The starting design is a 126-residue nanobody against the endoribonuclease YbeY from Candidatus Mycoplasma haemohominis, and it sits on the target mainly through CDR2 and CDR3. Nothing here has been assayed: the structures and all effects on binding are a model's predictions.

Target: MDNYLERIFLIFLNRFNLINRKLFVEIGIFEADVIRKLNKRYRGKDLETDVLSFPMEPQSGEKLLGAVYFCYSIIENKYEDVLFGFCFLFAHSLLHLIGYEHNEEMFSIQDEIIREVFE

Starting binder: QVQLQESGGGLVQAGGSLRLSCAASGSLSSFSFVGWYRQAPGKEREFVAGINIIDIEVYADSVKGRFTISRDNAKNTVYLQMNSLKPEDTAVYYCAVNRPRRFGIFTPRRPRADYWGQGTQVTVSS

The two are predicted to dock like this:
């Protein structure tokens, strides 16, 4: 799984011409109780969720793109193919970290990234 | 290269409080994750609390509501405020940091860090 998530990040960086920016992303894989607490504290929602994304504000010389925190048990239950579930959610989260909202452009880019990593 | 030094441990009665400090030599502001871990005699080292570079705080369920992590980047120091201490909190507490990597994954079940402190003993008597 780690290799697939890393390939998604590299495809994403290349697509947006960010490969030379020395960017990194923090990934955490947590249990549902930890995710629920994070969701409550930082989103105001006392609910479990499959993924939380935390963008870093843009600054000159930035090295951290942001953080993406997954709930393993929810992804395992929601997706028949757990690897696909993680990859799908990670591509989605990366687009959110750079400011995309849910629209057809975002979903089209997400689909392109997923197709490339699994081809 | 980073050196980490914990301080603030000691003996305290149950219900009491301690504040741990972890001073870093070198460039602490570039770390992706700063955390506190603990190890009781005969047990595996376990995650206690962490804070990332954008100040997202993560806590183990066993310490939620009692412990608070914070940091002061100007002083290259991270803190763990421990309130309502219980005898089961007795352990050696370690500060730990991860270097930023283009791609890095954290999972509390398998504590791993690039740099560890020497540890500070916390003993909570009944």
């Amino acid at each position: 799984m780690d290799n697939y998530l890393e390939r998604i990040f590299l495809i994403f960086l290349n697509r947006f011409n960010l490969i030379n920016r020395k960017l990194f992303v923090e990934i955490g894989i947590f249990e549902a109780d930890v995710i629920r607490k994070l969701n409550k504290r930082y989103r105001g929602k006392d609910l479990e969720t499959d993924v939380l994304s935390f963008p870093m504000e843009p600054q000159s010389g930035e090295k951290l793109l942001g953080a993406v925190y997954f709930c393993y048990s929810i992804i395992e239950n929601k997706y028949e193919d757990v690897l696909f579930g993680f990859c799908f959610l990670f591509a989605h989260s990366l687009l959110h970290l750079i400011g995309y909202e849910h629209n057809e452009e975002m979903f089209s880019i997400q689909d392109e990234i997923i197709r490339e990593v699994f081809e | 290269q980073v050196q980490l030094q914990e301080s603030g441990g000691g003996l305290v009665q149950a219900g009491g409080s301690l504040r741990l400090s972890c001073a870093a030599s070198g460039s602490l502001s570039s770390f992706s994750f700063v955390g506190w871990y603990r190890q009781a005699p005969g047990k595996e080292r376990e995650f206690v609390a962490g804070i990332n570079i954008i100040d997202i705080e993560v806590y183990a369920d066993s310490v939620k509501g009692r412990f608070t992590i914070s940091r002061d980047n100007a002083k290259n120091t991270v803190y763990l405020q421990m309130n309502s201490l219980k005898p089961e909190d007795t352990a050696v507490y370690y500060c730990a940091v991860n270097r930023p990597r283009r791609f890095g994954i954290f999972t509390p079940r398998r504590p791993r860090a690039d740099y560890w402190g020497q540890g500070t003993q916390v003993t909570v008597s009944s």

Numbering is sequential along each chain, not an antibody scheme. CDR3 lies alongside a target strand, with the backbones of Arg102, Gly104 and Phe106 hydrogen bonding to the target's Val25, Ile27 and Ile29. The binder's Phe103 and Ile105 rest against that strand and the target's N-terminal helix. In CDR2, Ile53, Ile54, Ile56 and Val58 cover a largely hydrophobic surface, while Glu57 pairs with the target's Arg41. Each mutant is made from the best design so far, called the parent.

## Mutant 1: D55I/F106W

Carrying D55I/F106W, the binder is predicted to interact more weakly with the target than the parent does. In the parent, Asp55 makes a backbone hydrogen bond to the target's Tyr42, and Phe106 lies against the target's Phe30. The mutant cannot be placed reliably, so there are no new contacts to explain the loss.

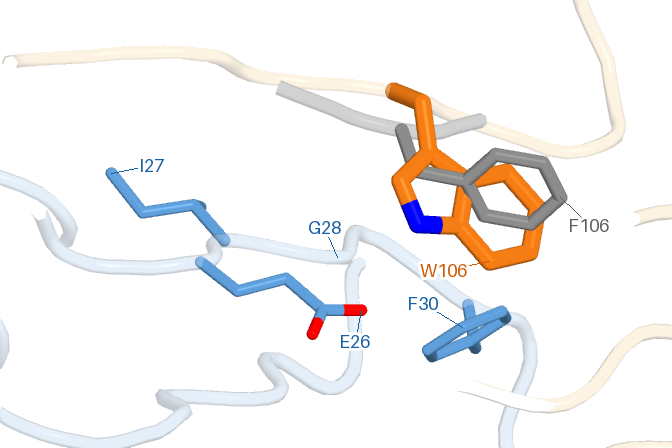
F106W, with the old side chain gray, the new one orange, and target residues including Ile27 and Phe30 blue. The close-ups each come from a single predicted structure, whose polar contacts are dashed; the description keeps to bonds found in a majority of the models.

## Mutant 2: F103W/G104V

F103W/G104V makes for an essentially unchanged binder in the prediction, so the parent stays. Trp103 keeps the target's Glu6 and Phe9 but loses its Leu5, Ile27 and Phe90, while Val104 adds a backbone hydrogen bond to the target's Val25. Better strand pairing may offset a poorer fit of the larger ring.

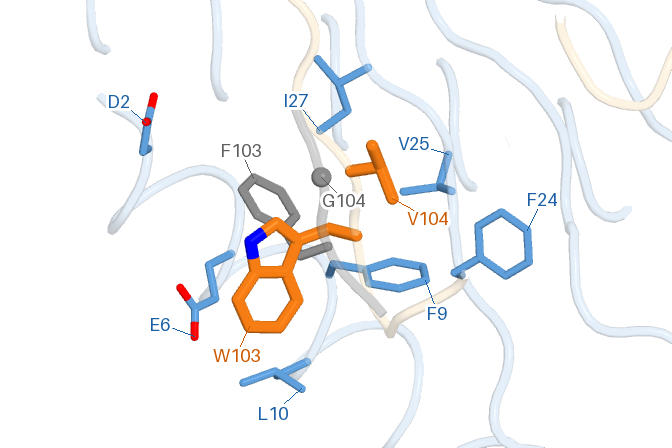
F103W/G104V beside the target's Glu6, Phe9, Val25 and Ile27.

## Mutant 3: F33Y/Y59F

With F33Y/Y59F, the modelled complex appears far less stable than the parent's. The binder's Phe33 only grazes the target's Glu26, and its Tyr59 only grazes the target's Val34 and Arg41. No dependable structure emerges, and these light contacts do not explain why adding one hydroxyl and removing another costs so much.

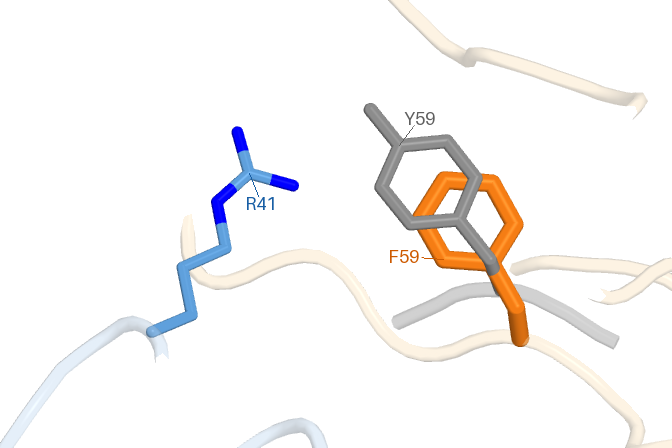
Y59F beside the target's Arg41.

## Mutant 4: D55I/E57V

Given D55I/E57V, the model expects greatly diminished binding. Both original residues make backbone hydrogen bonds to the target's Tyr42, and Glu57 forms the salt bridge with its Arg41. Valine cannot supply that charge, a plausible cost, though the mutant's placement is uncertain and D55I may contribute.

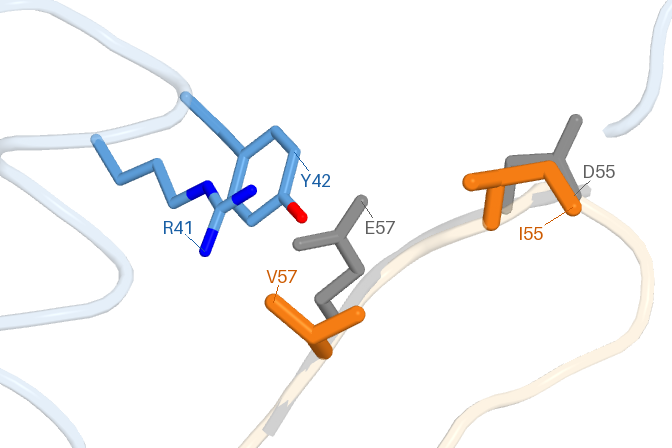
D55I/E57V with the target's Arg41 and Tyr42.

## Mutant 5: R102K/F106N

R102K/F106N leaves a much weaker predicted binder, with no trustworthy placement. Arg102 normally lies against the target's Phe9 and Leu13 and hydrogen bonds to the backbone of its Ile19. Lysine keeps the charge but lacks the guanidinium group, and Asn106 has no ring to offer the target's Phe30. Either could matter.

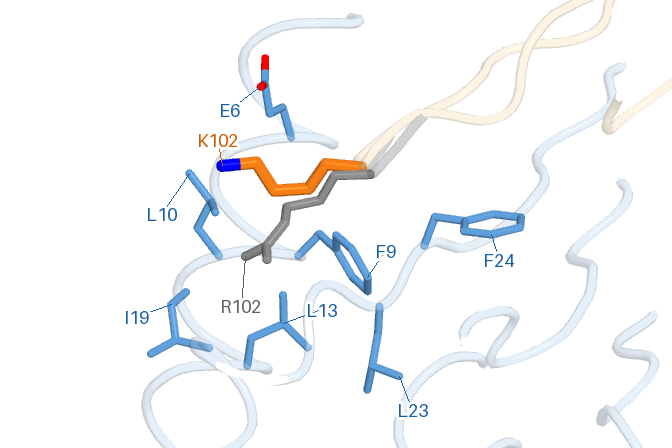
R102K among the target's Phe9, Leu13 and Ile19.

## Mutant 6: N52R/T107N

With N52R/T107N, the computed interaction roughly matches the parent's, and neither substitution is kept. Arg52 trades a hydrogen bond to the target's Tyr69 for a salt bridge with its Glu26, apparently an even exchange. Asn107, like the threonine before it, only brushes the target's Ile29.

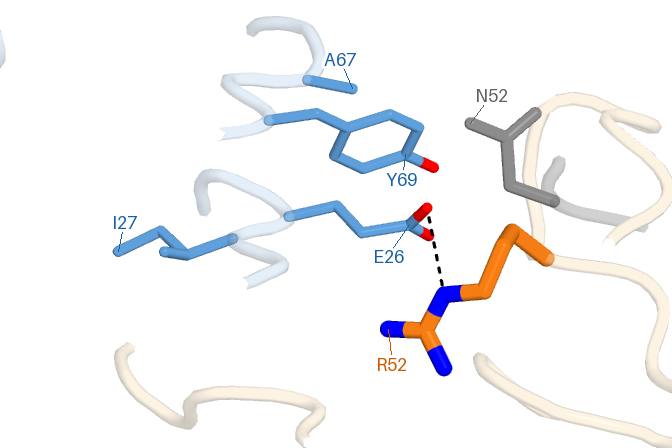
N52R near the target's Glu26 and Tyr69.

## Mutant 7: I56T/F103M

Against the target, I56T/F103M makes for a far worse predicted binder. Ile56 contacts the target's Tyr42 and Phe54, and Phe103 nestles among its Leu5, Glu6, Phe9, Ile27 and Phe90. The substitutions probably weaken both hydrophobic patches at once, but there is no reliable structure to confirm it.

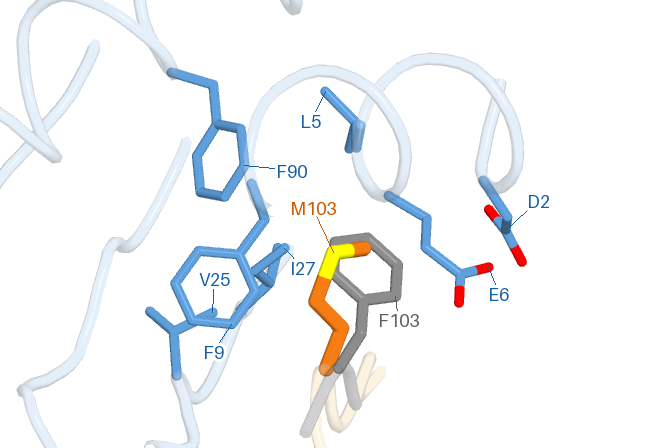
F103M among the target's Leu5, Phe9, Ile27 and Phe90.

## Mutant 8: N52L/T107N

Carrying N52L/T107N, the modelled complex appears more stable, and this mutant becomes the parent. Leu52 replaces the hydrogen bond to the target's Tyr69 with packing against that residue and the target's Phe30. The binder's Ile53 gains a backbone hydrogen bond to the target's Glu26, although Glu57 loses its links to the target's Arg41 and Tyr42.

Mutant 6 also carries T107N, so the comparison isolates leucine as preferable to arginine at position 52. A nonpolar side chain probably suits the neighboring aromatic rings.

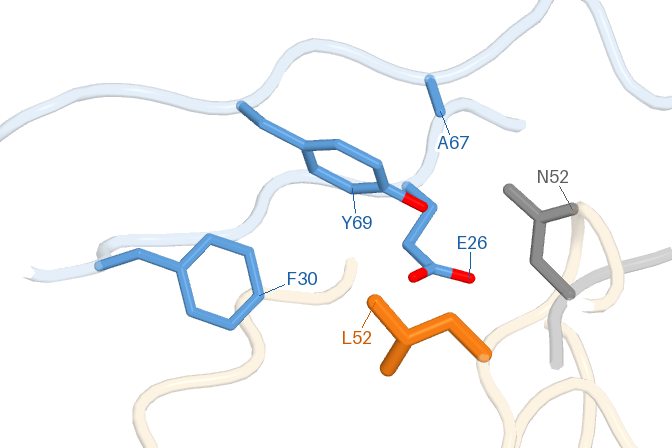
N52L with the target's Glu26, Phe30 and Tyr69.

## Mutant 9: F103Y/I105N

Given F103Y/I105N, binding is expected to fall sharply. Tyr103 retains contact with the target's Leu5, Glu6 and Ile27. Asn105 hydrogen bonds to the target's Asp2 but gives up isoleucine's packing against its Ile27 and Ile29. That loss is the visible suspect, though the added hydroxyl at 103 could also hurt.

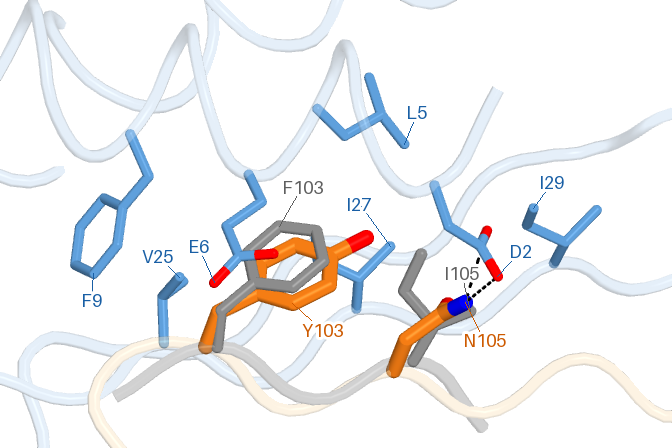
F103Y/I105N near the target's Asp2, Leu5, Ile27 and Ile29.

## Mutant 10: I54L/F106E

I54L/F106E leaves the nanobody a weaker binder in the model. Leu54 keeps the target's Phe54 but shifts from its Ala67 and Tyr69 to its Met56. Glu106 preserves the backbone pairing yet loses the target's Phe30, suggesting that the ring at 106 contributes something the backbone cannot.

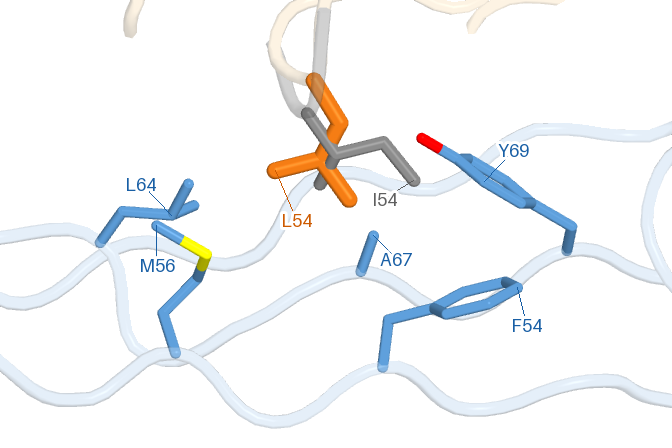
I54L among the target's Phe54, Met56, Ala67 and Tyr69.

## Mutant 11: I56V/G104S

Carrying I56V/G104S, the binder is predicted to hold the target about as well as the parent, which is retained. Val56 reaches the target's Leu38 and Tyr42 just as isoleucine does, and Ser104, like glycine in this parent, only skims the target's Val25 and Ile27.

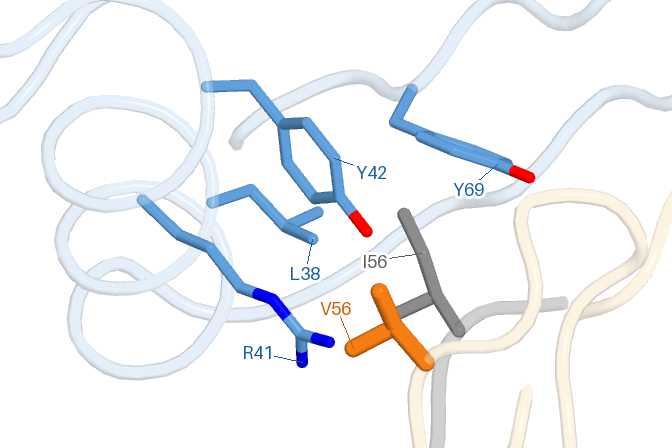
I56V beside the target's Leu38 and Tyr42.

## Mutant 12: L52Y/I105V

L52Y/I105V makes for a much worse binder by the model's estimate. Tyr52 keeps the target's Phe30 but loses its Tyr69, and nearby Ile53 loses its hydrogen bond to the target's Glu26. The shorter Val105 no longer reaches the target's Ile29. Too much bulk at one site and too little at the other may both count.

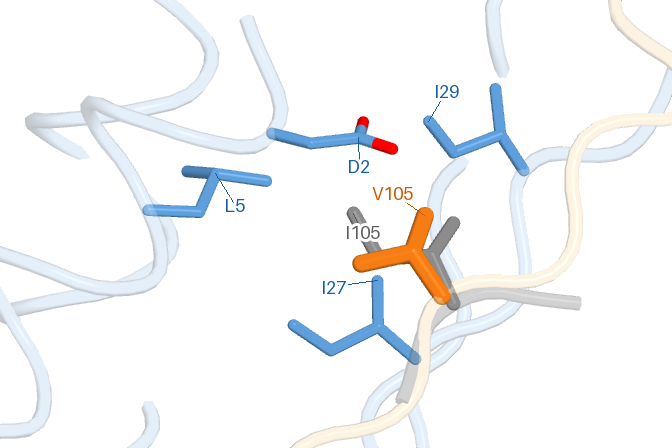
I105V with the target's Asp2, Ile27 and Ile29.

## Mutant 13: R102L/I105L

With R102L/I105L, the computed complex looks less stable than the parent's. Leu105 keeps isoleucine's partners. Leu102 settles against the target's Phe9 and Leu10 and pairs with the backbone of its Val25, but loses the hydrogen bond to its Ile19. That hints at a role for arginine's polar tip.

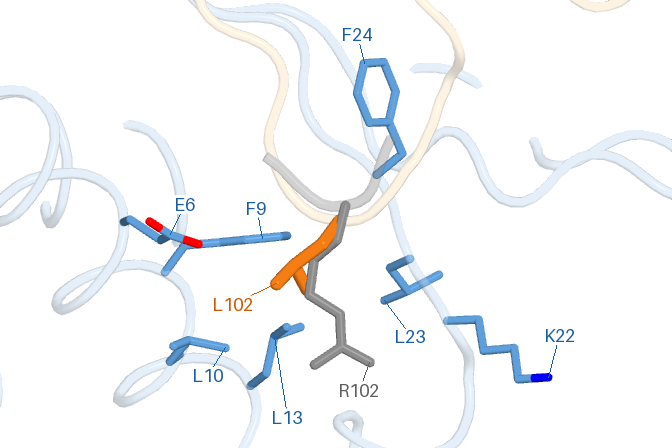
R102L beside the target's Phe9, Leu10 and Leu13.

## Mutant 14: L52D/I53L

For L52D/I53L, the model expects severely diminished binding and finds no convincing placement. Aspartate would put a negative charge where Leu52 meets the target's Phe30 and Tyr69, close to its acidic Glu26. Reshaping Ile53 could also disturb packing against the target's Phe24 and Leu64.

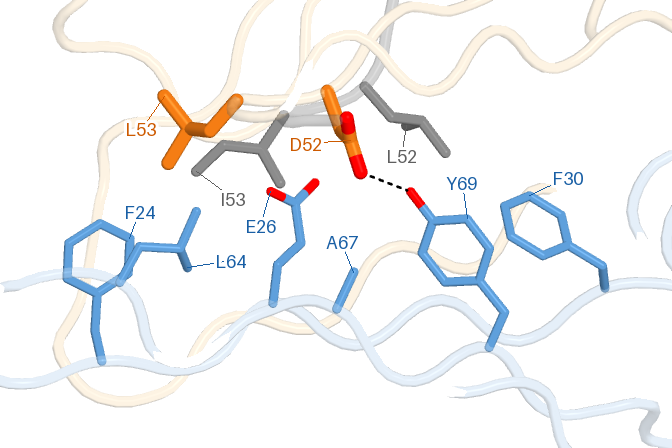
L52D/I53L among the target's Phe24, Glu26, Phe30, Leu64 and Tyr69.

## Mutant 15: I53S/R102L

I53S/R102L leaves a weaker predicted binder. Ser53 adds a hydrogen bond to the target's Glu26 but loses its Phe24 and Leu64, and Leu102 again cannot bond to the target's Ile19. The new polar contact apparently fails to cover these losses.

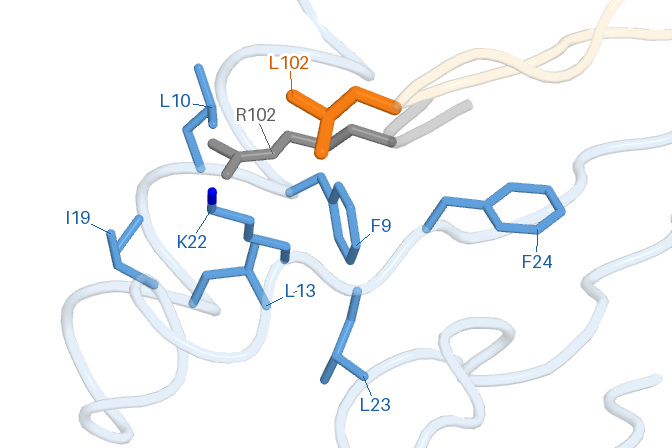
R102L with the target's Phe9, Leu10 and Ile19.

## Mutant 16: L52V/F103S

Carrying L52V/F103S, the binder forms a weaker modelled interaction than the parent. Val52 keeps the target's Tyr69 but not its Phe30. Ser103 touches the target's Phe9 instead of its Leu5, Glu6 and Ile27. Both side chains shrink, probably leaving their sites underfilled.

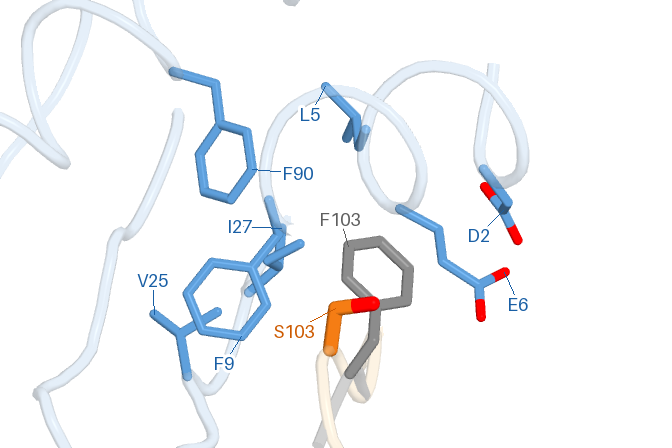
F103S among the target's Leu5, Glu6, Phe9 and Ile27.

## Mutant 17: I54G/G104N

I54G/G104N makes for a better predicted binder, and both substitutions join the parent. Gly54 gives up packing against the target's Phe54, Ala67 and Tyr69, while the binder's Ile53 and Ile56 pick up the target's Met56 and Tyr69, respectively. Asn104 forms backbone hydrogen bonds with the target's Val25 and Ile27, which glycine only skims.

Tighter strand pairing or a resettled CDR2 could explain the gain. Neither substitution is tested alone, and Val104 makes the same bonds in mutant 2 without a net benefit.

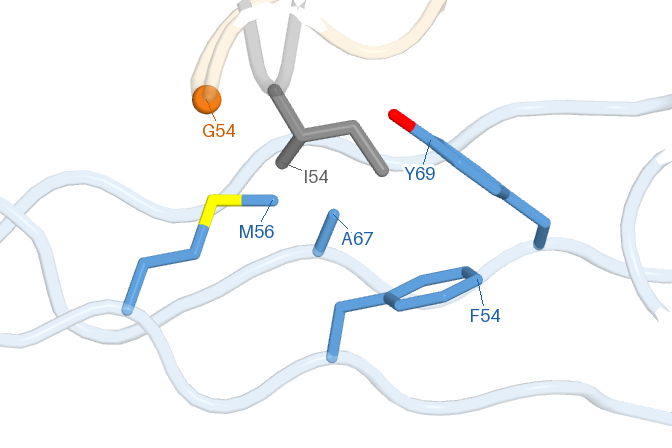
I54G beside the target's Phe54, Met56, Ala67 and Tyr69.

## Mutant 18: R101F/R102L

With R101F/R102L, the predicted complex appears far less stable than the parent's. Binder position 101 hardly meets the target with either side chain. Leu102 gains packing against the target's Phe9 and Leu10 but forfeits arginine's hydrogen bonds to the backbone of its Ile19 and Arg21, a likely cost. The binder's Glu57 also loses the salt bridge to the target's Arg41, which this parent has regained.

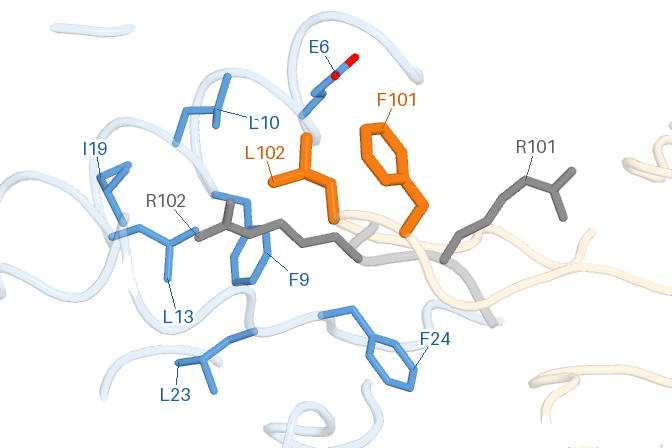
R101F/R102L near the target's Phe9, Leu10, Ile19 and Phe24.

## What the target wants

The best design is mutant 17, which carries N52L/I54G/G104N/T107N and is predicted to bind far better than the start, with a confidently modelled interface.

Final binder: QVQLQESGGGLVQAGGSLRLSCAASGSLSSFSFVGWYRQAPGKEREFVAGILIGDIEVYADSVKGRFTISRDNAKNTVYLQMNSLKPEDTAVYYCAVNRPRRFNIFNPRRPRADYWGQGTQVTVSS

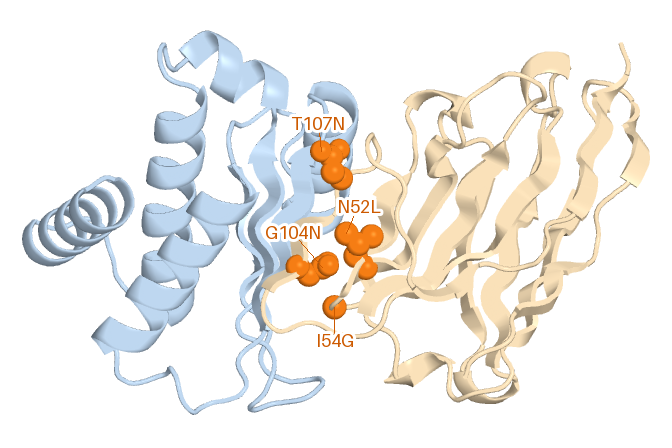
The final complex, with the target pale blue, the binder pale orange, and side chains that differ from the start as orange spheres.

The predictions favor a CDR3 that pairs its backbone with the target's Val25, Ile27 and Ile29 and surrounds that pairing with well-fitted hydrophobic side chains. That means Phe103 against the target's Leu5, Phe9 and Phe90, Ile105 across its Ile27 and Ile29, and Phe106 on its Phe30. Asparagine is accommodated at 104. Arginine is favored at 102, where it bonds to the backbone of a target loop, and every mutant replacing it fares worse.

In CDR2, they favor a medium-sized nonpolar residue, leucine, at 52 beside the target's Tyr69, isoleucine at 53 against its Leu64, isoleucine or valine at 56 against its Tyr42, and glutamate at 57 facing its Arg41. Position 54 can do without a side chain, at least alongside Asn104.

They disfavor trading hydrophobic packing for small polar or acidic groups at binder positions 52, 53, 103, 105 and 106, even where a new hydrogen bond forms. Since the substitutions come in pairs, most of these single-position preferences remain inferences.